Engineer: The target is a ferric uptake regulation protein from Acidobacteriota, possibly one domain of it: MMREAEDVFHKHLRKVGLKHTEQRDVILRTFVETRDHLSTDELFRLVKKKDAGIGFTTVYRTLKLLTECGLASEVAFHDGVARYEHQFYRRSHHHMVCTNCGSSVEFFSPEIEKVEKDIGKKHHYRTTRHSFQVFGICENCSKAEDNGR

The starting design is a 91-residue minibinder: GLEEELAELEKQRFALLRHHKNTMQAYNFIETQLEQAAMKSKNKKLKKRLERMEKEKDRESNALSKEYLKEFYRLSRLIREVREKIRKARQ

Computed backbone of the complex, before any changes:
Amino acid sequence: MMREAEDVFHKHLRKVGLKHTEQRDVILRTFVETRDHLSTDELFRLVKKKDAGIGFTTVYRTLKLLTECGLASEVAFHDGVARYEHQFYRRSHHHMVCTNCGSSVEFFSPEIEKVEKDIGKKHHYRTTRHSFQVFGICENCSKAEDNGR
Amino acid sequence: GLEEELAELEKQRFALLRHHKNTMQAYNFIETQLEQAAMKSKNKKLKKRLERMEKEKDRESNALSKEYLKEFYRLSRLIREVREKIRKARQ
Repeated sequence: MMREAEDVFHKHLRKVGLKHTEQRDVILRTFVETRDHLSTDELFRLVKKKDAGIGFTTVYRTLKLLTECGLASEVAFHDGVARYEHQFYRRSHHHMVCTNCGSSVEFFSPEIEKVEKDIGKKHHYRTTRHSFQVFGICENCSKAEDNGR
Repeated sequence: GLEEELAELEKQRFALLRHHKNTMQAYNFIETQLEQAAMKSKNKKLKKRLERMEKEKDRESNALSKEYLKEFYRLSRLIREVREKIRKARQ
């Protein structure tokens, strides 16, 4: 679980010749403990509560490292802000993302899994993972717009 | 009108995001190269110089990110306000 995520991350740091630091560990733990997708700024705000010395750039760079080693997946929003979700226990997961508030609903479709594998086979790839995202307006945001006074 | 104002604000925010993304990519590349070089260095003087250079780049990128976030919040607030005016006008 958390230890497995740390092992994957630390192995990656060694592989790419980067330093294992407590600040990177704090960022990883905070990220994994949060079940929602987060922008860099949102994760930064959470991490600052735990260690005020951690800078925005450290959070940004750590998220990129987590994406490189497969512990995070980048999700694009309509506003252009990159957001990240942890992938430690990753099966191929499918997401519905609100374009207004950024909330998400996880779902799983065997049909999408089949299409991904068929495409991989057609192109002679041994597929390892995929990301599938649907963008829309969540129920809360739809109700807020209807009641927005 | 309000729709034209919204489109201009959204254009400004998108340009801000794109510029900041490009800036952060450049700093991430430079800081990673400096950190990797420092980790490889067997010369203590060189290692310390590389670490100082990385810290300076980190301070620069943090300052740029602070200004980015300030402007991003400003534009996002204005966008929300204009969207609300449009919504009320369409009732």

How does it sit?

Analyst: All structures and outcomes here are computed predictions, and real binding may differ. The binder lays two helices against the target. On the first, Leu17 meets target Gly80 and Val81, Met24 lies against target Phe56, Thr57 and Tyr60, and later turns reach target Leu18, Lys19, Arg24 and Arg61. The second runs back past target Arg61, Thr57 and Phe56 to Asp41 and Arg45.

Engineer: I'll call the best design so far the parent sequence. Would the binder mutations R13K and N62T be a gain or a loss?

Analyst: Arg13 grazes target Asp79, while Asn62 hydrogen-bonds to the backbone of target Phe56 and Thr57 and to the Thr57 side chain. A predicted loss. Lys13 has no lasting contact, Thr62 only brushes the target, and binder Asn28 and Thr32 lose their hydrogen bonds to target Arg61. Threonine may be too short to replace asparagine here.

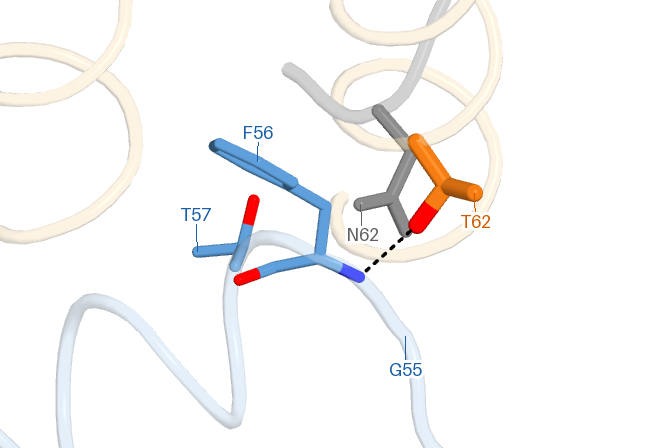
N62T beside target Gly55, Phe56 and Thr57, with the old side chain gray, the new one orange and target residues blue. In every panel, a dashed line is a polar contact in that particular model; the discussion ignores those that don't recur across predictions.

Engineer: Are E35Q and E54Q favourable or unfavourable?

Analyst: Both glutamates form salt bridges with target Arg61. Glu35 also pairs with target Arg24, rests against Leu18 and hydrogen-bonds to the Lys19 backbone. Strongly unfavourable, as modelled. The binder has no reliable placement, suggesting that neutral amides cannot replace both charges beside these arginines.

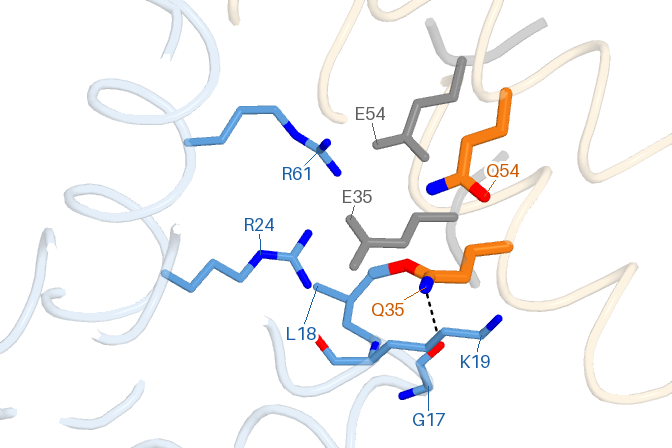
E35Q and E54Q near target Leu18, Lys19, Arg24 and Arg61.

Engineer: Do E31D and Y73I make a better, worse or equivalent binder?

Analyst: Glu31 forms a salt bridge with target Arg61, and Tyr73 hydrogen-bonds to target Asp41 and Arg45. A worse binder is predicted. Asp31 touches Arg61 without the bridge, Ile73 only skims Arg45, and binder Thr32 loses its contacts. Isoleucine has no hydroxyl to make tyrosine's bonds, though either mutation could be responsible.

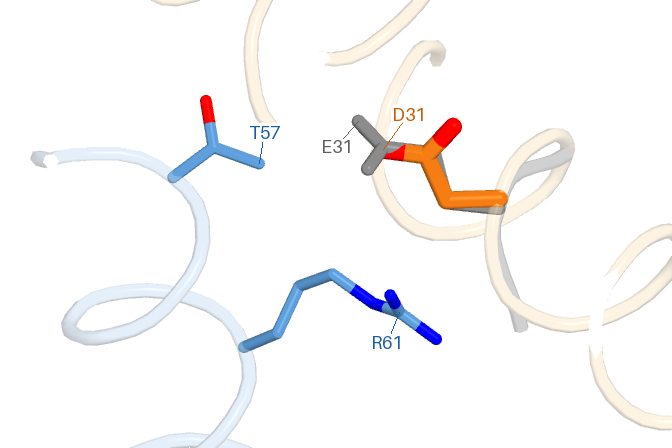
E31D beside target Thr57 and Arg61.

Engineer: Where does the variant with L17Y and E35H land relative to the parent sequence?

Analyst: Leu17 sits on the target's Gly80 and Val81 loop, and Glu35 links target Arg24 and Arg61. Far below it in the predictions. No trustworthy arrangement emerges. Histidine lacks the negative charge that suits those arginines, and tyrosine might also crowd the loop.

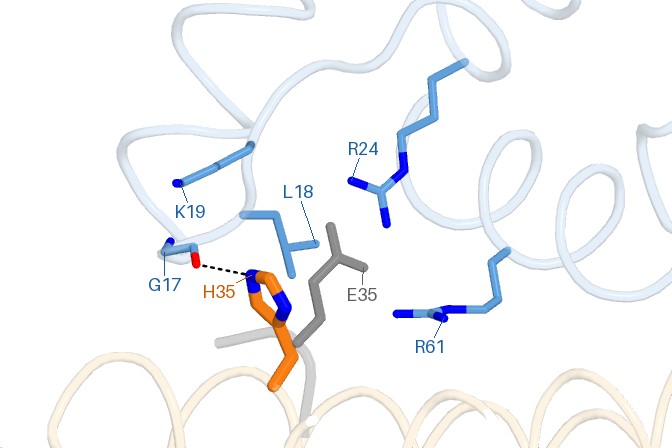
E35H among target Leu18, Lys19, Arg24 and Arg61.

Engineer: How do T32V and K88R alter the interaction?

Analyst: Thr32 touches target Leu18 and hydrogen-bonds to target Arg61, while Lys88 has no regular partner. The predicted interaction is greatly diminished. Val32 hardly reaches Leu18, and Arg88 stays unengaged. Binder Asn28 loses its bond to Arg61, although binder Asp58 gains one to target Thr57. Valine has threonine's shape, so the missing hydroxyl is the likeliest cause.

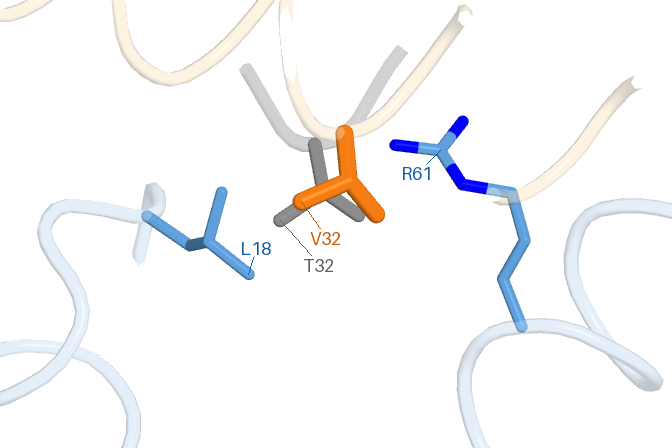
T32V beside target Leu18 and Arg61.

Engineer: Would M24V with E35K be a gain or a loss?

Analyst: Met24 nestles against target Phe56, Thr57 and Tyr60, and Glu35 pairs with target Arg24 and Arg61. A large computed loss. The binder's position becomes uncertain. Lysine probably repels the arginines, and valine may underfill methionine's space.

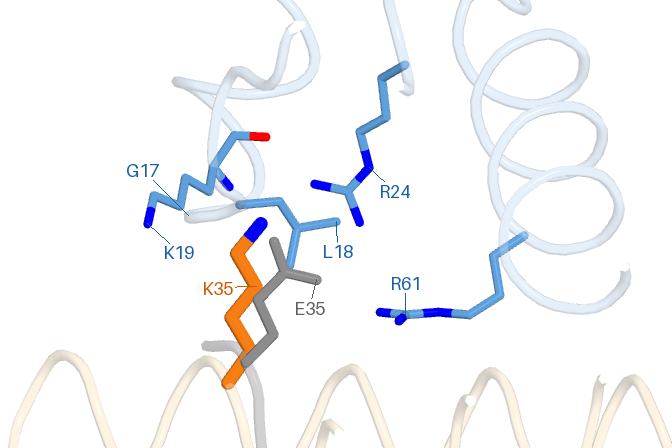
E35K, overlaid on the parent's pose, near target Lys19, Arg24 and Arg61.

Engineer: Is E35F with D58Y favourable or unfavourable?

Analyst: Glu35 holds those same salt bridges, while Asp58 lightly touches target Thr57 and Thr58. The prediction is very unfavourable. There is no dependable complex to inspect, but phenylalanine can supply neither glutamate's charge nor its hydrogen bond. The tyrosine's share is unknown.

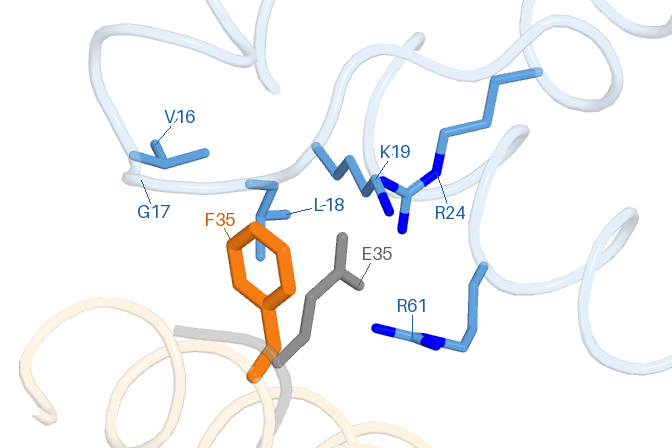
E35F, overlaid on the parent's pose, near target Leu18, Lys19, Arg24 and Arg61.

Engineer: H20I and M39H: better, worse or equivalent?

Analyst: His20 brushes target Phe56, and Met39 lies along target Lys19. Worse, by prediction. Ile20 makes no stable contact, and His39 meets target Gly17 instead. Binder Thr32 leaves target Leu18, while binder Asn62 picks up target Gly55. Flexible methionine may better suit the hydrocarbon stretch of Lys19.

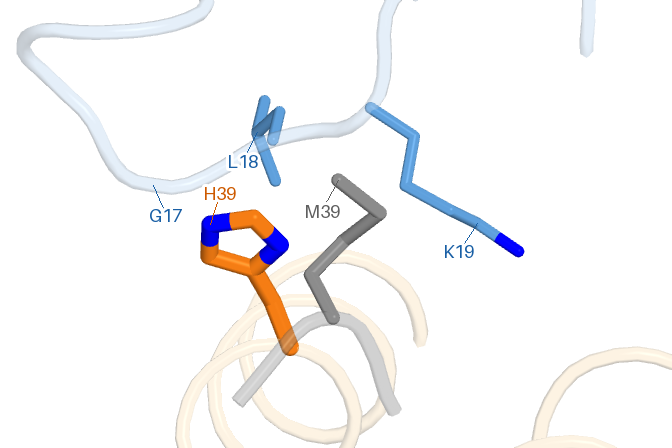
M39H beside target Gly17, Leu18 and Lys19.

Engineer: Where do N62Y and Q91T land against the parent sequence?

Analyst: Asn62 bonds to target Phe56 and Thr57 at the start of a helix, and the terminal Gln91 grazes target Gly148. Far below it, as computed. The binder cannot be placed with confidence. An aromatic ring is probably too bulky for such a close approach to the target backbone.

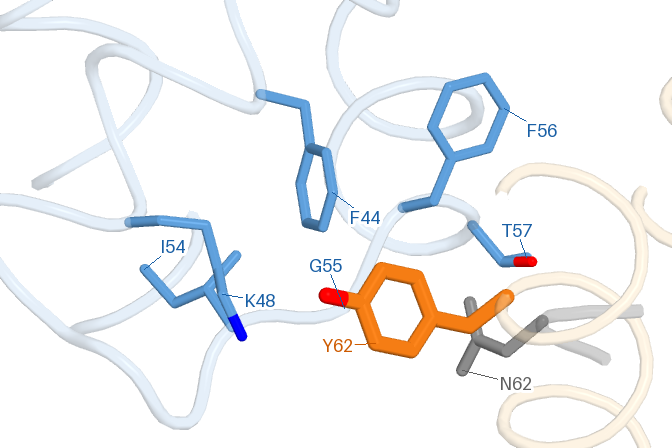
N62Y, overlaid on the parent's pose, near target Phe44, Gly55, Phe56 and Thr57.

Engineer: What do N28Q and E31Q do to the interaction?

Analyst: Asn28 touches target Tyr60 and hydrogen-bonds to target Arg61, the salt-bridge partner of Glu31. The modelled interaction is diminished. Both glutamines touch Arg61 without those bonds, and Gln28 also reaches target Lys64. Binder Met24 loses its packing against target Phe56, as does binder Tyr73 against target Arg45. The longer amide at 28 may overshoot its partner.

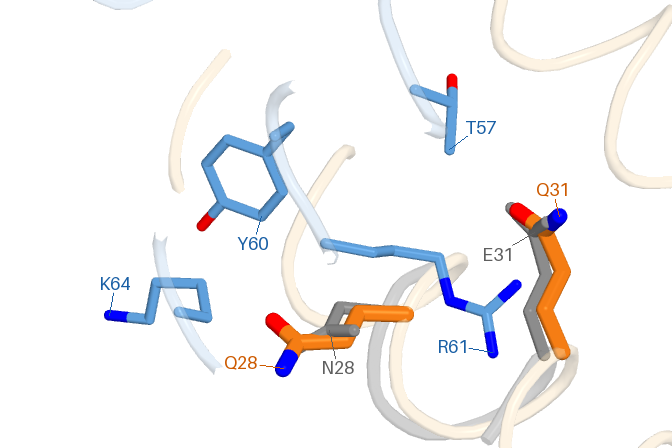
N28Q and E31Q beside target Thr57, Tyr60, Arg61 and Lys64.

Engineer: Would R13F and N62D be a gain or a loss?

Analyst: Arg13 scarcely meets target Asp79, and Asn62 bonds to target Phe56 and Thr57. A predicted gain, so both mutations join the parent sequence. Phe13 rests on target Val81, while Asp62 keeps the hydrogen bonds and adds contact with target Gly55. Binder Phe72 replaces Leu69 against target Asp41, and binder Tyr73 loses its packing with target Arg45. Aspartate plausibly suits the free backbone NH groups at a helix start, and phenylalanine the nonpolar valine, but their contributions cannot be separated.

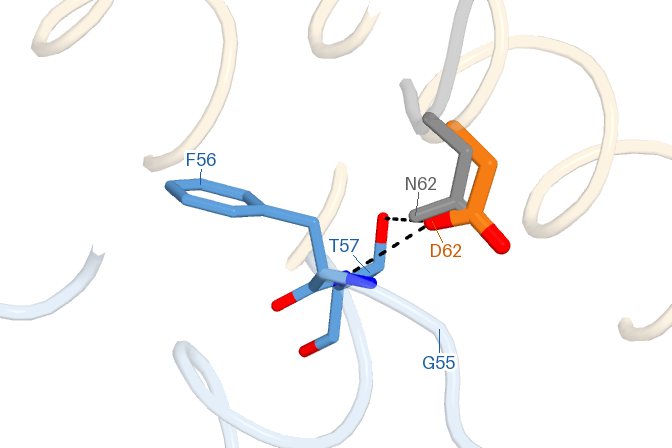
N62D beside target Gly55, Phe56 and Thr57.

Engineer: On that new parent sequence, are F13Q and E31W favourable or unfavourable?

Analyst: Phe13 covers target Val81, and Glu31 pairs with target Arg61. Markedly unfavourable in the model. Gln13 disengages, while Trp31 spreads over target Thr57, Tyr60 and Arg61. Among other shifts, binder Asp58 gains a salt bridge to Arg61 and binder Asn28 loses its hydrogen bond there. The large ring may disturb its neighbours, and uncovering Val81 may add to the cost.

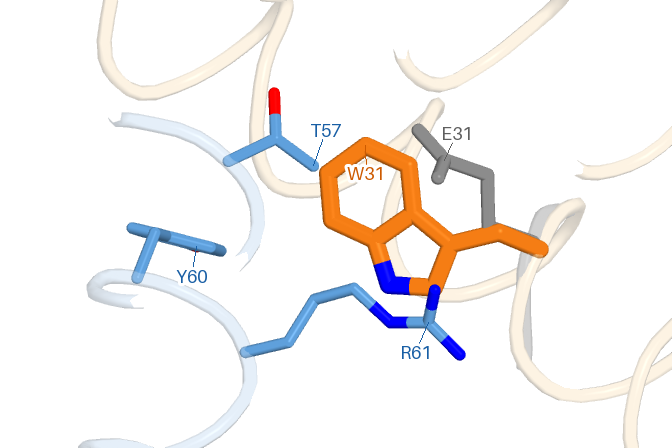
E31W near target Thr57, Tyr60 and Arg61, with the old binder overlaid on the new pose.

Engineer: Do E35D and E54D give a better, worse or equivalent binder?

Analyst: Both glutamates reach target Arg61, and Glu35 also reaches target Arg24 and the Lys19 backbone. A much worse binder is expected. No convincing binding mode appears. Since the charges are preserved, length seems to matter at one or both positions.

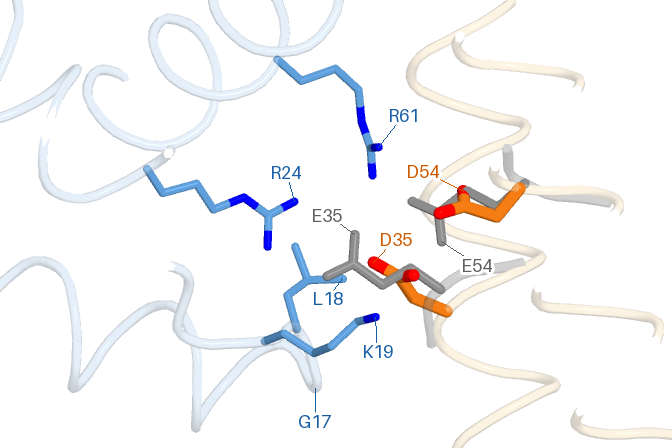
E35D and E54D, overlaid on the parent's pose, near target Lys19, Arg24 and Arg61.

Engineer: Where does F14R with E31R land relative to the parent sequence?

Analyst: Phe14 leans on target Asp79, and Glu31 bridges to target Arg61. About on par in the predictions, so the parent sequence stays. Arg14 finds no steady partner, and Arg31 lies against Arg61 despite their like charges. Binder Glu54 loses its salt bridge, and binder Asn28 and Ser61 lose some packing. The contacts don't explain this tolerance, but it suggests position 31 need not be acidic.

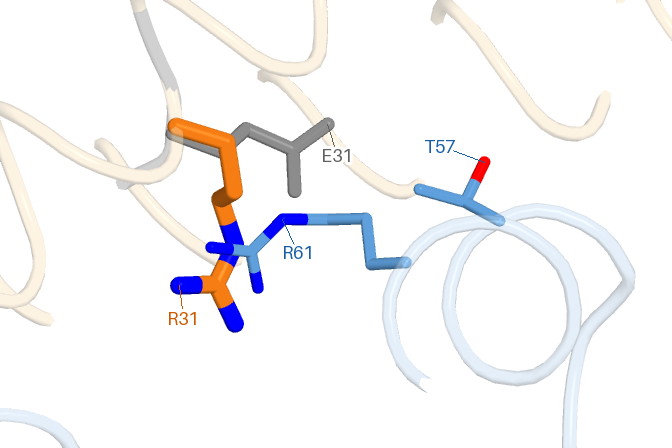
E31R beside target Thr57 and Arg61.

Engineer: How do E31M and E54Y alter the interaction?

Analyst: Each glutamate makes a salt bridge with target Arg61. The predicted interaction is enhanced, and both mutations are carried forward. Met31 fits against target Thr57 and Arg61, while Tyr54 lies against Arg61 and hydrogen-bonds to it. With binder Glu35 still supplying a countercharge, this arginine may profit more from close packing than from extra acids. Neither mutation can be credited alone.

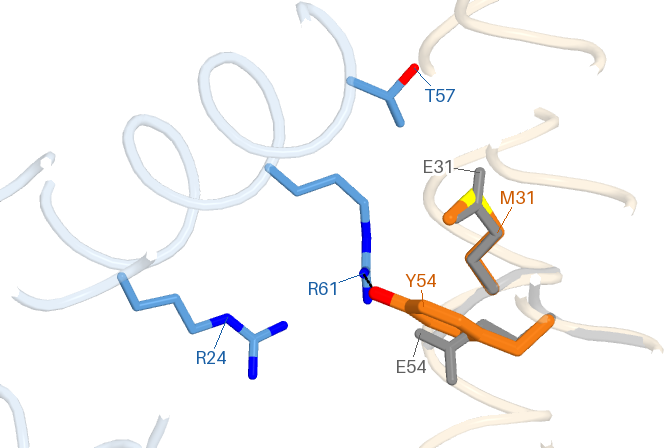
E31M and E54Y near target Arg24, Thr57 and Arg61, with the old binder overlaid on the new pose.

Engineer: Would H20M and Q36N be a gain or a loss?

Analyst: His20 now rests on target Phe56, while Gln36 touches target Leu18 and bonds to the Val16 backbone. A modelled loss. Met20 keeps Phe56, and Asn36 bonds to the backbone of target Val16 and Gly17 but leaves Leu18. Binder Asp62 also loses its backbone bonds to target Phe56 and Thr57. Those losses probably outweigh the new bond.

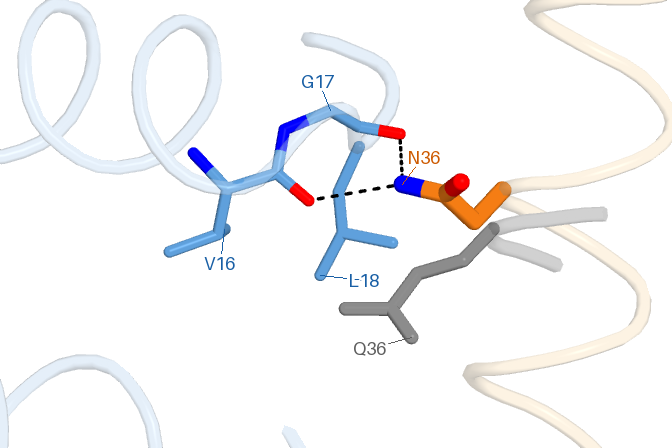
Q36N beside target Val16, Gly17 and Leu18.

Engineer: Are M39E and S61H favourable or unfavourable?

Analyst: Met39 lies along target Lys19, and binder Ser61 hydrogen-bonds to target Thr57. Highly unfavourable, as predicted. The complex is too uncertain to read contacts from. Histidine may not fit serine's space, and any attraction between Glu39 and Lys19 appears not to compensate.

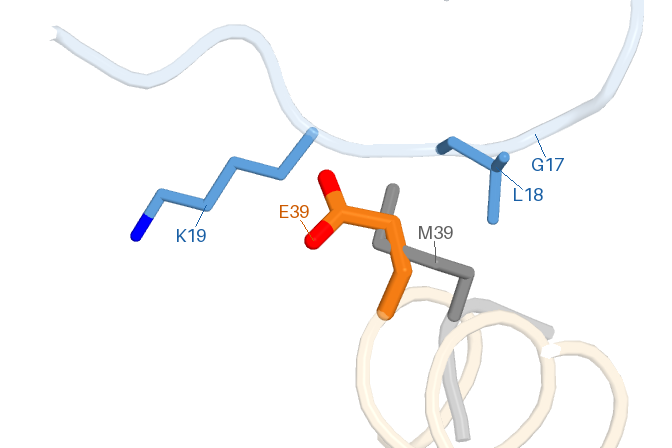
M39E beside target Gly17, Leu18 and Lys19.

Engineer: H20V and F72H: better, worse or equivalent?

Analyst: His20 contacts target Phe56, and Phe72 contacts target Asp41 and Val81. Far worse, as computed. Neither replacement keeps a steady contact, though binder Leu69 regains Asp41. Valine is probably too short, and histidine too polar to stand in for phenylalanine.

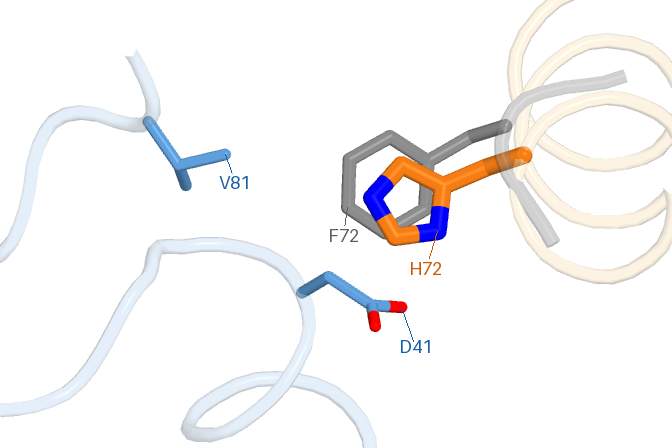
F72H near target Asp41 and Val81.

Engineer: Which design is best overall?

Analyst: The one carrying R13F, E31M, E54Y and N62D, predicted to be far better than the start, with a confidently modelled interface: GLEEELAELEKQFFALLRHHKNTMQAYNFIMTQLEQAAMKSKNKKLKKRLERMYKEKDRESDALSKEYLKEFYRLSRLIREVREKIRKARQ

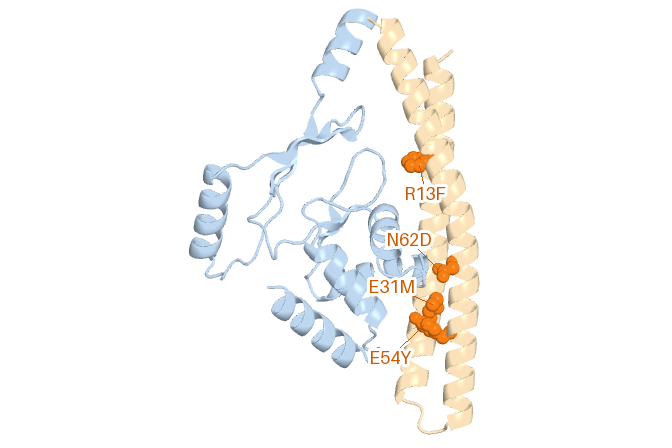
The final complex, with the target pale blue, the binder pale orange and the side chains changed from the start as orange spheres.

Engineer: What does this target want from a binder?

Analyst: The mutations come in pairs, so single-position preferences are inferences. Around target Arg24 and Arg61, the predictions favour a full-length glutamate at binder position 35. They favour surrounding Arg61 with hydrogen bonds from binder Asn28, Thr32 and Tyr54, plus a flexible chain such as Met31.

At target Phe56 and Thr57, they favour a compact hydrogen-bond acceptor, binder Asp62, with small Ser61 beside it and His20 and Met24 packing nearby. Toward one end, hydrophobic binder Phe13, Leu17 and Phe72 cover target Val81, and binder Tyr73 bonds to target Asp41 and Arg45. At the other, the long side chains of binder Gln36 and Met39 reach target Leu18 and Lys19.

The predictions argue against shortening, neutralising or reversing the charge of binder Glu35, removing the hydroxyl at 32, putting rings at 61 or 62 or tryptophan at 31, and making the patch over target Val81 more polar.